# Editing a nanobody against a Clostridiaceae A/B barrel protein

The starting design was a 115-residue nanobody set against a helical stretch and a strand of its target, a stress-response A/B barrel domain-containing protein from Clostridiaceae. All structures and effects on binding described here were predicted from modelled interfaces, not measured.

Target sequence: MYTHVVLFRVKDPKDASTVAEVLRSMEGQIPELQGLEVGLNDISSQRNYDVVLITRFLSKEEMQRYQVSAYHQEQVLQRIRPLIAMSAAGDFPSA

Starting design: QVQLVESGGGLVQAGGSLRLSCAASGFTFSDDIMYWYRQAPGKEREWVAAIIPDGSISEYADSVKGRFTISRDNAKNTVYLQMNSLKPEDTAVYYCYVFINVDYWGQGTQVTVSA

Folding the sequences together gives this model.
Amino acid sequence: MYTHVVLFRVKDPKDASTVAEVLRSMEGQIPELQGLEVGLNDISSQRNYDVVLITRFLSKEEMQRYQVSAYHQEQVLQRIRPLIAMSAAGDFPSA
Amino acid sequence: QVQLVESGGGLVQAGGSLRLSCAASGFTFSDDIMYWYRQAPGKEREWVAAIIPDGSISEYADSVKGRFTISRDNAKNTVYLQMNSLKPEDTAVYYCYVFINVDYWGQGTQVTVSA
């Protein structure tokens, strides 16, 4: 398995739930996506981001196909990028 | 300092071809997905194509699939967009783009396709 994690900080705190909703819309839409978990931050610390995305794939290649896929680009990134102030990511082989 | 500099735009007749280039610097180019976007007058900026770091996988918006080809040369830190069978509706400013932790956009290059 391969795991892709993204942490998002939104420009306006009110948009965190919208970002989470758009990310959750990927369920069932992208063949390569084997697991999807989206969380809203629950601890008020300066080090914490606002939205957490955890995605799982069969391989690194499948994760890369997800990243450039038309659904991800047009239905997800197009909608959330204007709302995002910054992000950070982690990518690793997993069980 | 991340910099993206597009070139290769111009005026071309419908059915013609152009090749756009984007010279990148200030980041590890070979580590990141590279993108082309475009913005027609009065329209929102739209995704055109994307290519993964090693260049082996690319994807396109439906409106350009089969006509445009994205490629990259990691030794030259350059991403390309070969545009064939151009139509008047391809008229736009074309932008090179990368997302690292924030958005980085080039200044754009104008493509004008006359009937």

With each chain numbered sequentially, binder Ile33 in CDR1 and Ala50, Ile52, Ile57 and Glu59 in CDR2 covered the target's surface from Gln64 to Val68. Binder Tyr35 met target Gln73, and framework Trp47 lay across Ala70, Gln73 and Glu74. Binder Tyr37 and Tyr97 hydrogen-bonded to target Arg81, while CDR3 reached the strand at Ser87 through Phe99 and the backbone of Asn101.

A script chose the edits, all in the binder, and each candidate was made from the best design so far and compared with it.

## The CDR2 and CDR3 loops

The first candidate combined Ile57→Val in CDR2 with Asp103→Gly in CDR3, and it ranked lower. Valine still rested against target Arg65, but glycine lost the aspartate's faint contact with target Arg81. Either a smaller hydrophobic surface or the missing negative charge could have been responsible.

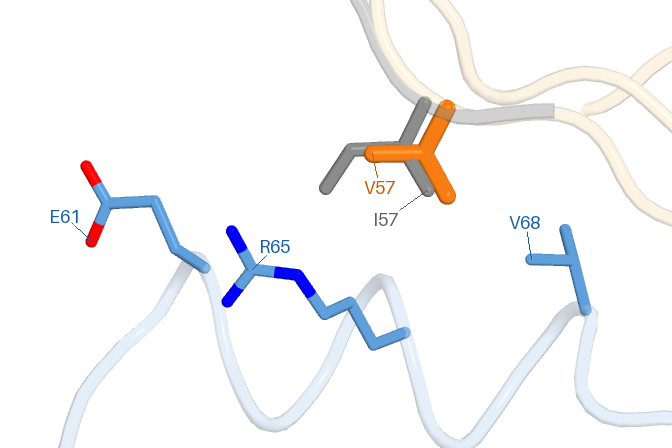
Ile57→Val beside target Glu61, Arg65 and Val68, with the old side chain gray, the new one orange and target residues blue. In every panel, a dashed line is a polar contact in that particular model; the text goes by what most predictions agree on, which may be fewer bonds.

Phe99→Leu with Asn101→Gly, both in CDR3, ranked higher and became the best design so far. Leucine only grazed target Ser87, where phenylalanine had lain against it, and glycine kept the backbone hydrogen bond to that serine. Binder Asp103 and Trp105 settled against target Arg81, while Tyr97 lost its hydrogen bond there. A less bulky, more flexible loop may have fitted better, though neither edit could be credited alone.

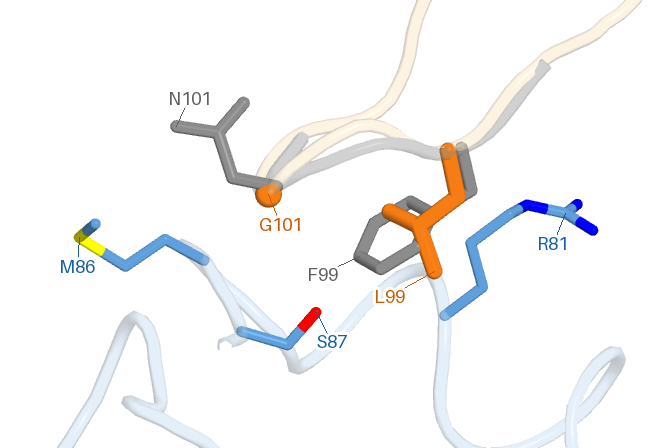
Asn101→Gly and Phe99→Leu with target Arg81, Met86 and Ser87.

Pairing Ile52→Asn in CDR2 with Gly101→Tyr produced a candidate that ranked far lower. Asparagine scarcely reached target Gln64 and Val68, which isoleucine had covered, and binder Ile57 picked up contact with Gln64. Tyrosine preserved the backbone bond to target Ser87.

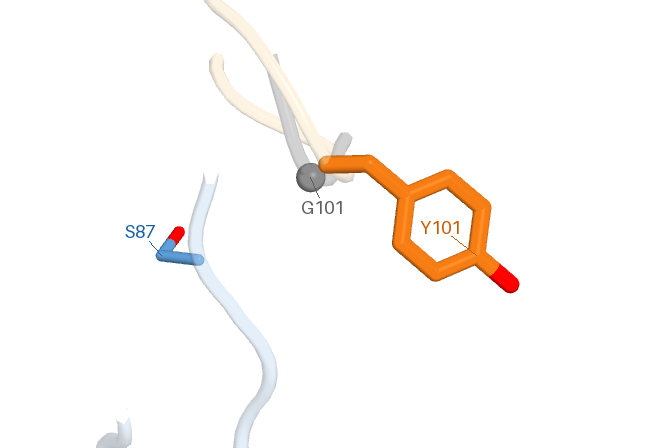
Gly101→Tyr beside target Ser87.

On its own, Ile52→Asn ranked lower. The same contacts faded, and binder Ile33 also let go of target Val68, suggesting that a polar amide was a poor cover for this hydrophobic spot. The larger drop in the preceding pair implied an added cost from Tyr101, which its contacts did not explain.

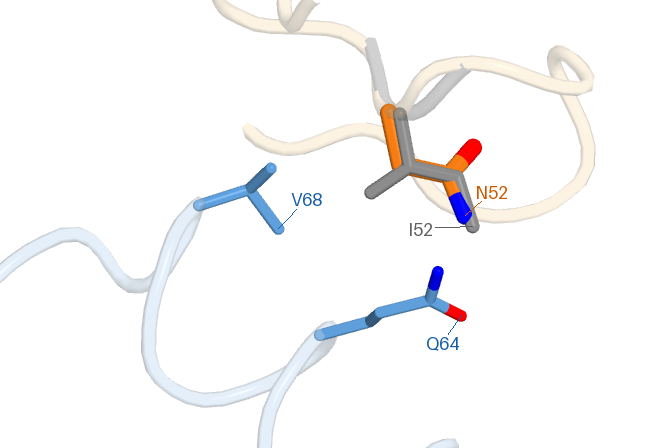
Ile52→Asn with target Gln64 and Val68.

## CDR3 and target Arg81

Tyr97→Phe together with Gly101→Asp left the ranking about the same, and neither edit was kept. Phenylalanine lay against target Arg81 as tyrosine had, and aspartate maintained the backbone bond to target Ser87. Binder Asp103 gained a salt bridge to Arg81 while Trp105 lost contact with it, changes that may have offset each other.

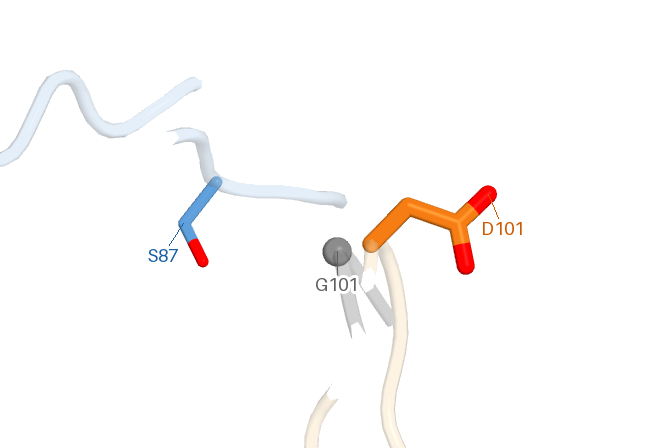
Gly101→Asp beside target Ser87.

The candidate carrying Asp103→Arg ranked far lower. Aspartate had sat against target Arg81, whereas the variant could not be placed reliably on the target. Repulsion between the arginines was a plausible cause.

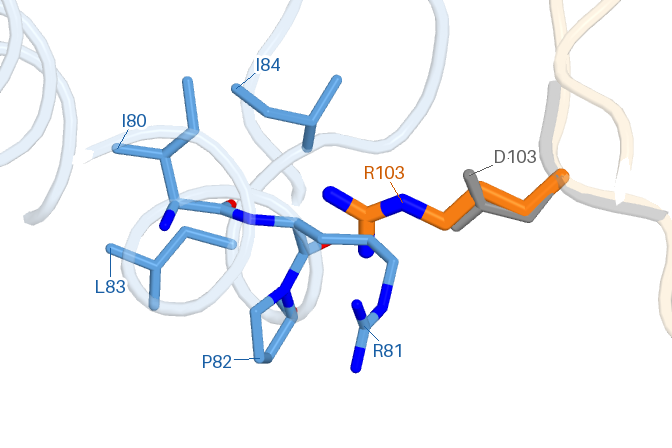
Asp103→Arg, laid onto the earlier design's pose, near target Ile80, Arg81 and Pro82.

With Tyr97→Thr, the design ranked higher, and the edit was carried forward. A hydrogen bond from threonine replaced the ring's contact with target Arg81. Binder Asp103 formed a salt bridge to that arginine, and Tyr35 reached target Leu77. In exchange, binder Tyr37 lost its hydrogen bond to Arg81, Arg45 its backbone bond to target Gln78, and Val102 its contact with target Met86. The small hydroxyl side chain probably gave the arginine room to sit between polar partners.

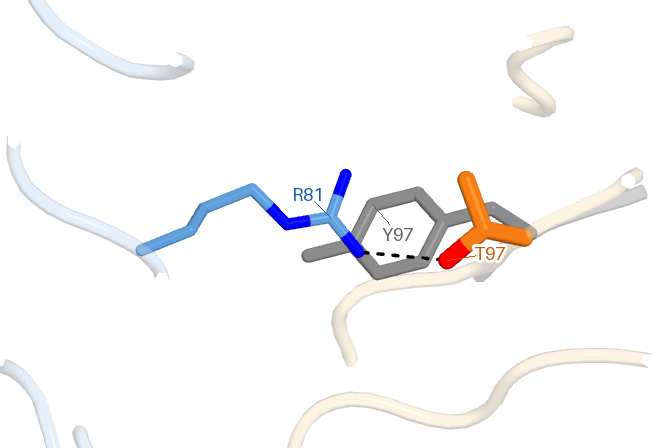
Tyr97→Thr beside target Arg81.

## The patch around target Val68

Ala50→Leu in CDR2 ranked far lower. Alanine had touched target Val68, and leucine extended to Gln73 as well. Binder Tyr37 and Val102 recovered their contacts, but Ile33 lost target Gln67 and Tyr35 lost Gln73 and Leu77. The extra bulk seemed to displace neighbours in a tight space.

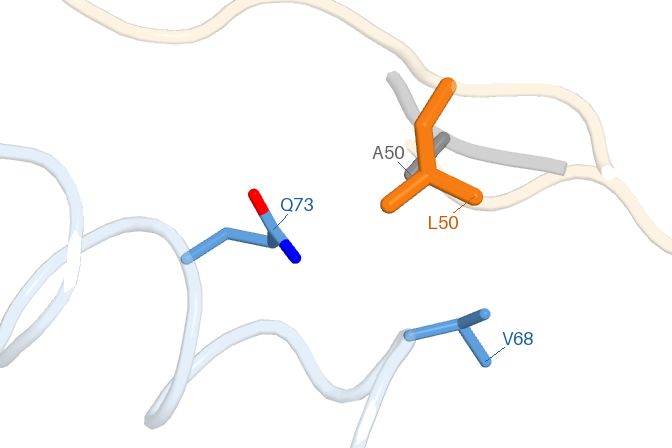
Ala50→Leu with target Val68 and Gln73.

In CDR1, Ile33→Ser gave a candidate that ranked far lower. Isoleucine had covered target Gln67 and Val68, while serine made no lasting contact, and binder Tyr35 slipped off target Leu77. Serine was probably too short and polar to fill this place.

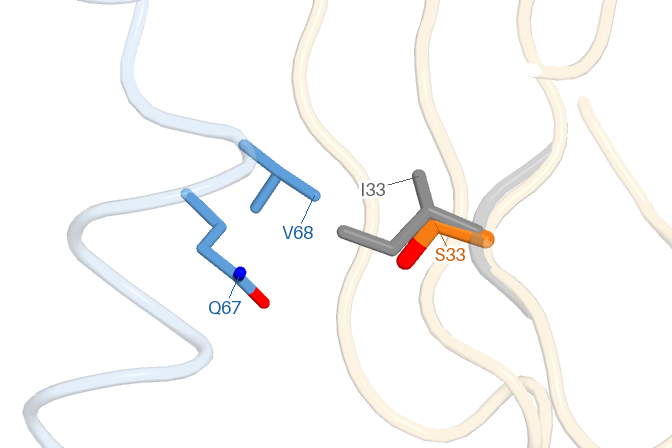
Ile33→Ser with target Gln67 and Val68.

Ile33→Phe, combined with Val98→Glu in CDR3, ranked far lower too. The ring kept isoleucine's contacts and added target Gln64, but glutamate lost valine's light touch on target Arg81. Despite new contacts from binder Tyr37 and Ile100, the hydrogen bonds from Thr97 to Arg81 and from Gly101 to target Ser87 disappeared. The pairing left phenylalanine's own effect unknown.

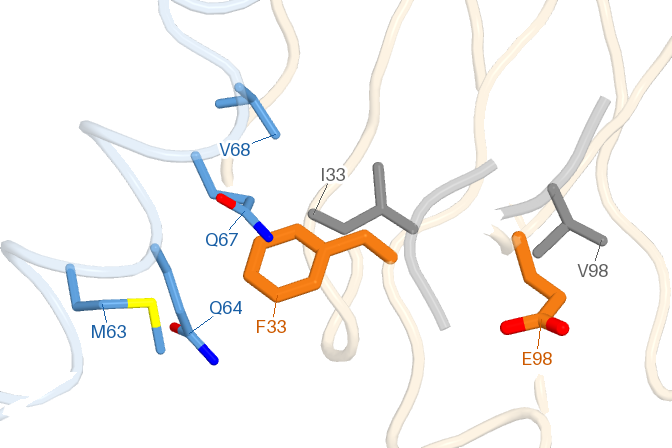
Ile33→Phe and Val98→Glu with target Met63, Gln64, Gln67 and Val68.

A candidate with Ile52→Tyr and Asp103→Arg ranked far lower. No dependable complex emerged to replace the one in which Ile52 covered target Gln64 and Val68 and Asp103 paired with Arg81. Arg103 alone had already caused a large drop, so this said little about tyrosine.

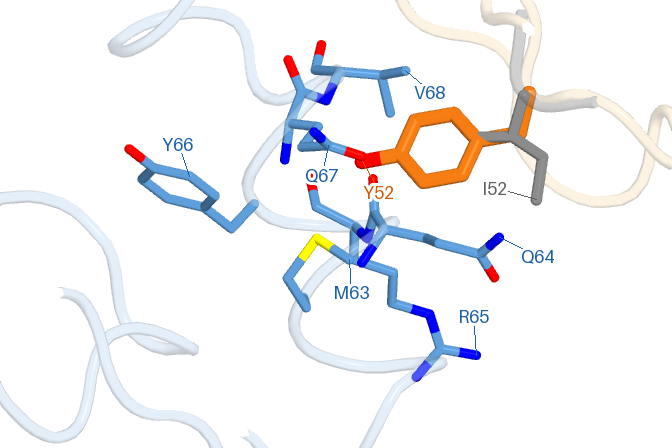
Ile52→Tyr, laid onto the earlier design's pose, near target Gln64, Gln67 and Val68.

## The base of CDR3 and the CDR2 surface

The single edit Val98→Asp ranked far lower. Valine had only brushed target Arg81, and aspartate held no contact. Binder Trp105 reached Arg81, but Gly101 lost its bond to target Ser87 and Tyr35 left Leu77. These more distant losses suggested that valine helped to position the loop.

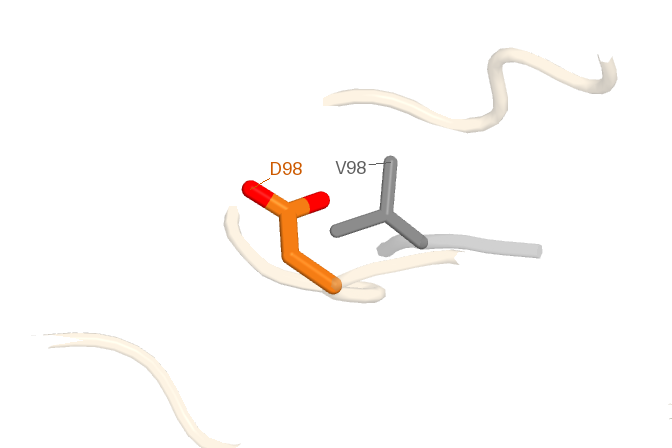
Val98→Asp, with no target residue close enough to be drawn.

Ala50→Lys sent the design far lower in the ranking. Alanine had fitted against target Val68, but with lysine the model found no convincing placement. As with leucine, size was a likely problem, perhaps compounded by burying a charge.

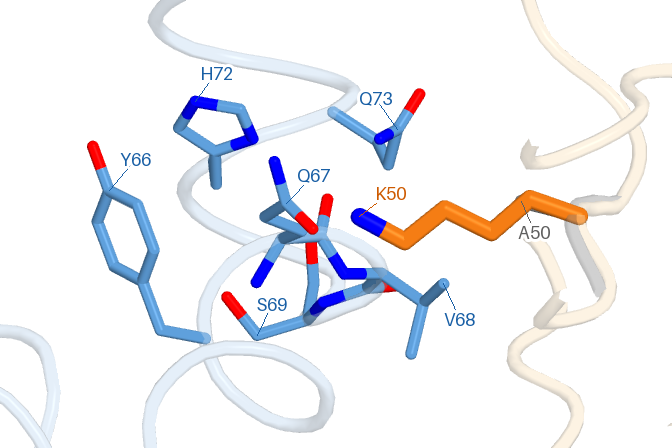
Ala50→Lys, laid onto the earlier design's pose, near target Val68, Ser69, His72 and Gln73.

The CDR2 pair Ile51→Met and Ile52→His ranked lower. Position 51 remained at the fringe of target Val68. Histidine kept contact with target Gln64 and added a hydrogen bond to it, but gave up Val68, which binder Ile57 now reached. The new bond may not have repaid the lost hydrophobic contact, although methionine could also have contributed.

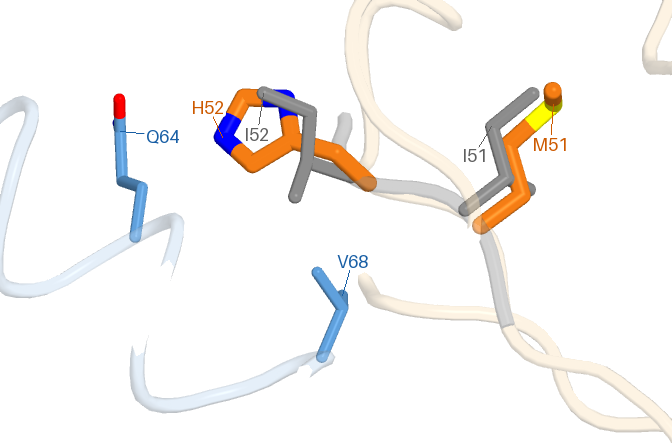
Ile52→His and Ile51→Met with target Gln64 and Val68.

After Glu59→Tyr in CDR2, the candidate ranked far lower. Glutamate had lain against target Val68 and Ser69, whereas the variant's position was uncertain. The ring's bulk or the lost charge may have mattered, but there were no reliable contacts to tell which.

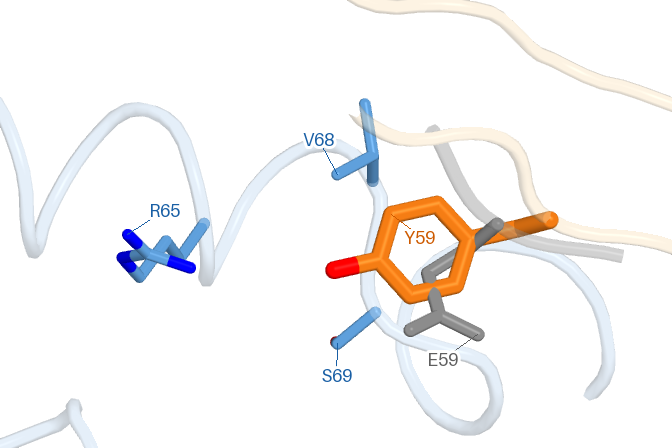
Glu59→Tyr with target Arg65, Val68 and Ser69.

Val98→Gln ranked far lower. Valine's faint contact with target Arg81 became a backbone hydrogen bond, and binder Ile100 reached target Leu77 and bonded to Ser87. However, Gly101 lost its own bond to Ser87, Asp103 switched its salt bridge from Arg81 to target Lys11, and Ile52 left Val68. Even an uncharged replacement appeared to rearrange the loop.

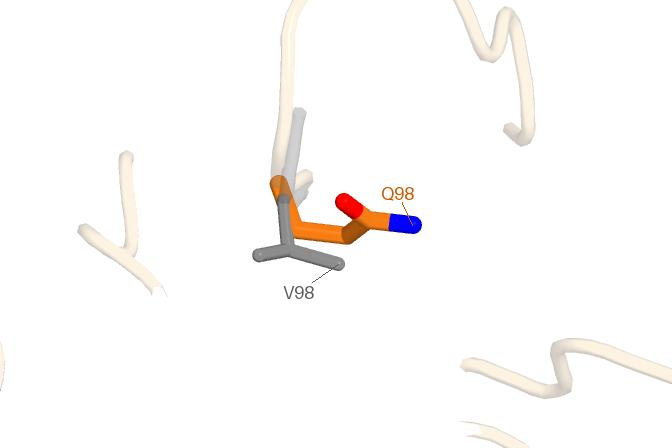
Val98→Gln, with no target residue near enough to be drawn.

Together, Ile57→Asn and Val98→Asp ranked far lower. Isoleucine had leaned on target Arg65 and valine had skimmed Arg81, but the variant had no trustworthy arrangement on the target. Asp98 had been costly alone, leaving asparagine's share unclear.

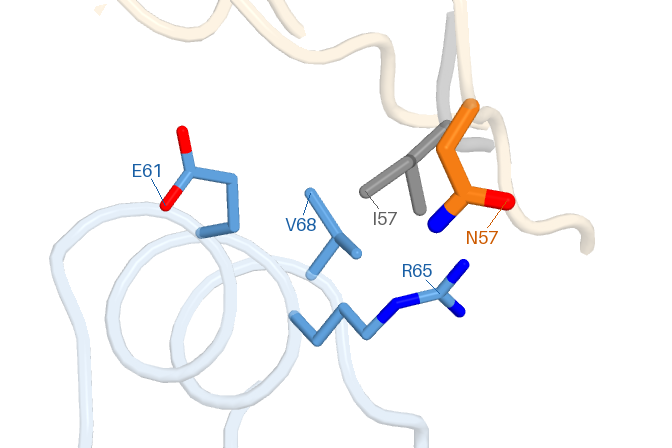
Ile57→Asn with target Glu61, Arg65 and Val68.

The combination of Ile52→Val and Val98→Ile ranked far lower. Val52 still met target Gln64 and Val68, and Ile98 made a backbone hydrogen bond to Arg81. Binder Trp105 gained contact with Arg81, while Tyr35 lost target Leu77. These modest shifts did not explain so large a drop from conservative edits.

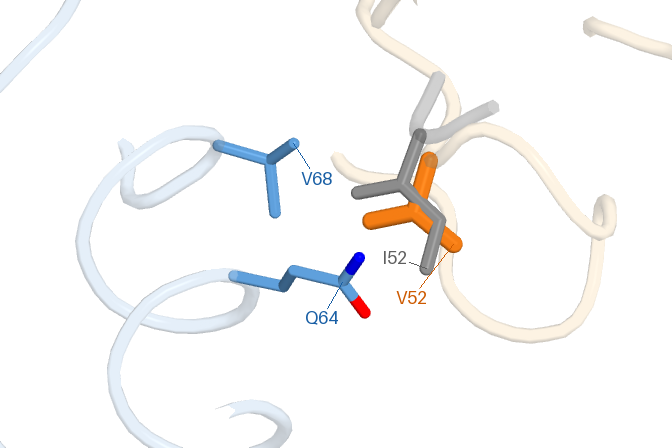
Ile52→Val with target Gln64 and Val68.

The Thr97→Lys candidate ranked far lower. Threonine's hydrogen bond gave way to a positive charge close to target Arg81, and binder Asp103 lost its salt bridge. Binder Tyr35 also left target Leu77, and binder Asp62 came near the similarly charged target Glu74. As at position 103, repulsion from Arg81 was the likely explanation.

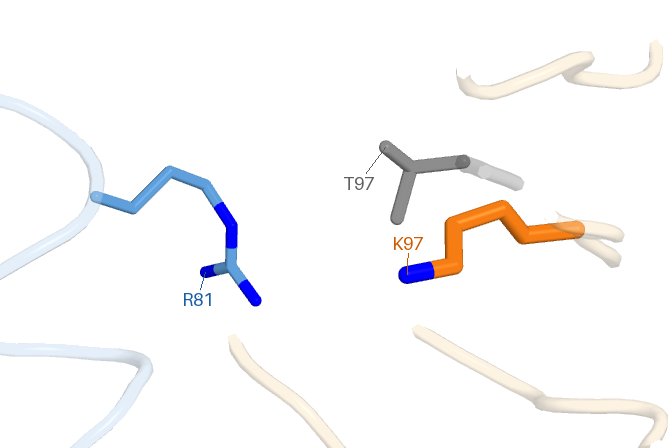
Thr97→Lys beside target Arg81.

## The resulting interface

The best design overall carried Tyr97→Thr, Phe99→Leu and Asn101→Gly, all in CDR3. It ranked far higher than the start, and its interface was predicted with confidence.

Final design: QVQLVESGGGLVQAGGSLRLSCAASGFTFSDDIMYWYRQAPGKEREWVAAIIPDGSISEYADSVKGRFTISRDNAKNTVYLQMNSLKPEDTAVYYCTVLIGVDYWGQGTQVTVSA

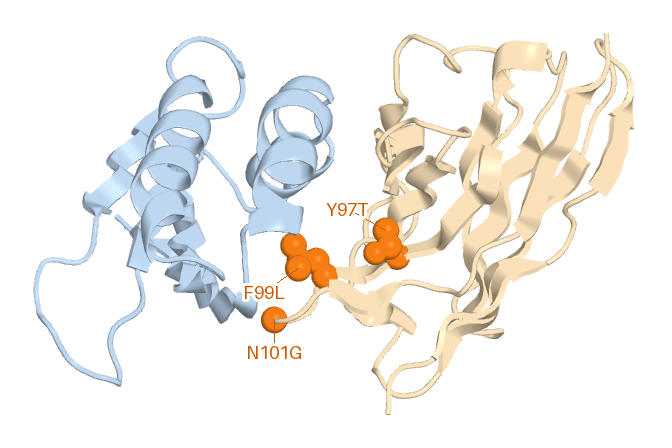
The whole final complex, with the target pale blue, the binder pale orange and the side chains that differ from the start as orange spheres.

## What the target wants from a binder

Around target Val68, the predictions favored a close hydrophobic fit, with isoleucine at binder positions 33 and 52 and a small alanine at 50. Glu59 was preferred to tyrosine at the edge of this patch. Binder Ile57 against target Arg65, Tyr35 against Gln73 and Leu77, and Trp47 across Ala70, Gln73 and Glu74 completed the helical contact, though none was tested alone.

At target Arg81, the predictions favored a small hydrogen-bonding threonine at binder position 97 and a negative aspartate at 103. Target Ser87 was held through the backbone at binder position 101, with Gly101 and Leu99 favored as a pair. Val98 was best left in place despite its slight contact, since every candidate that changed it ranked far lower.

The changes to avoid for predicted binding were positive charges at binder positions 97 and 103, larger side chains at 50, small polar ones at 33 and 52, and polar or acidic replacements at 98.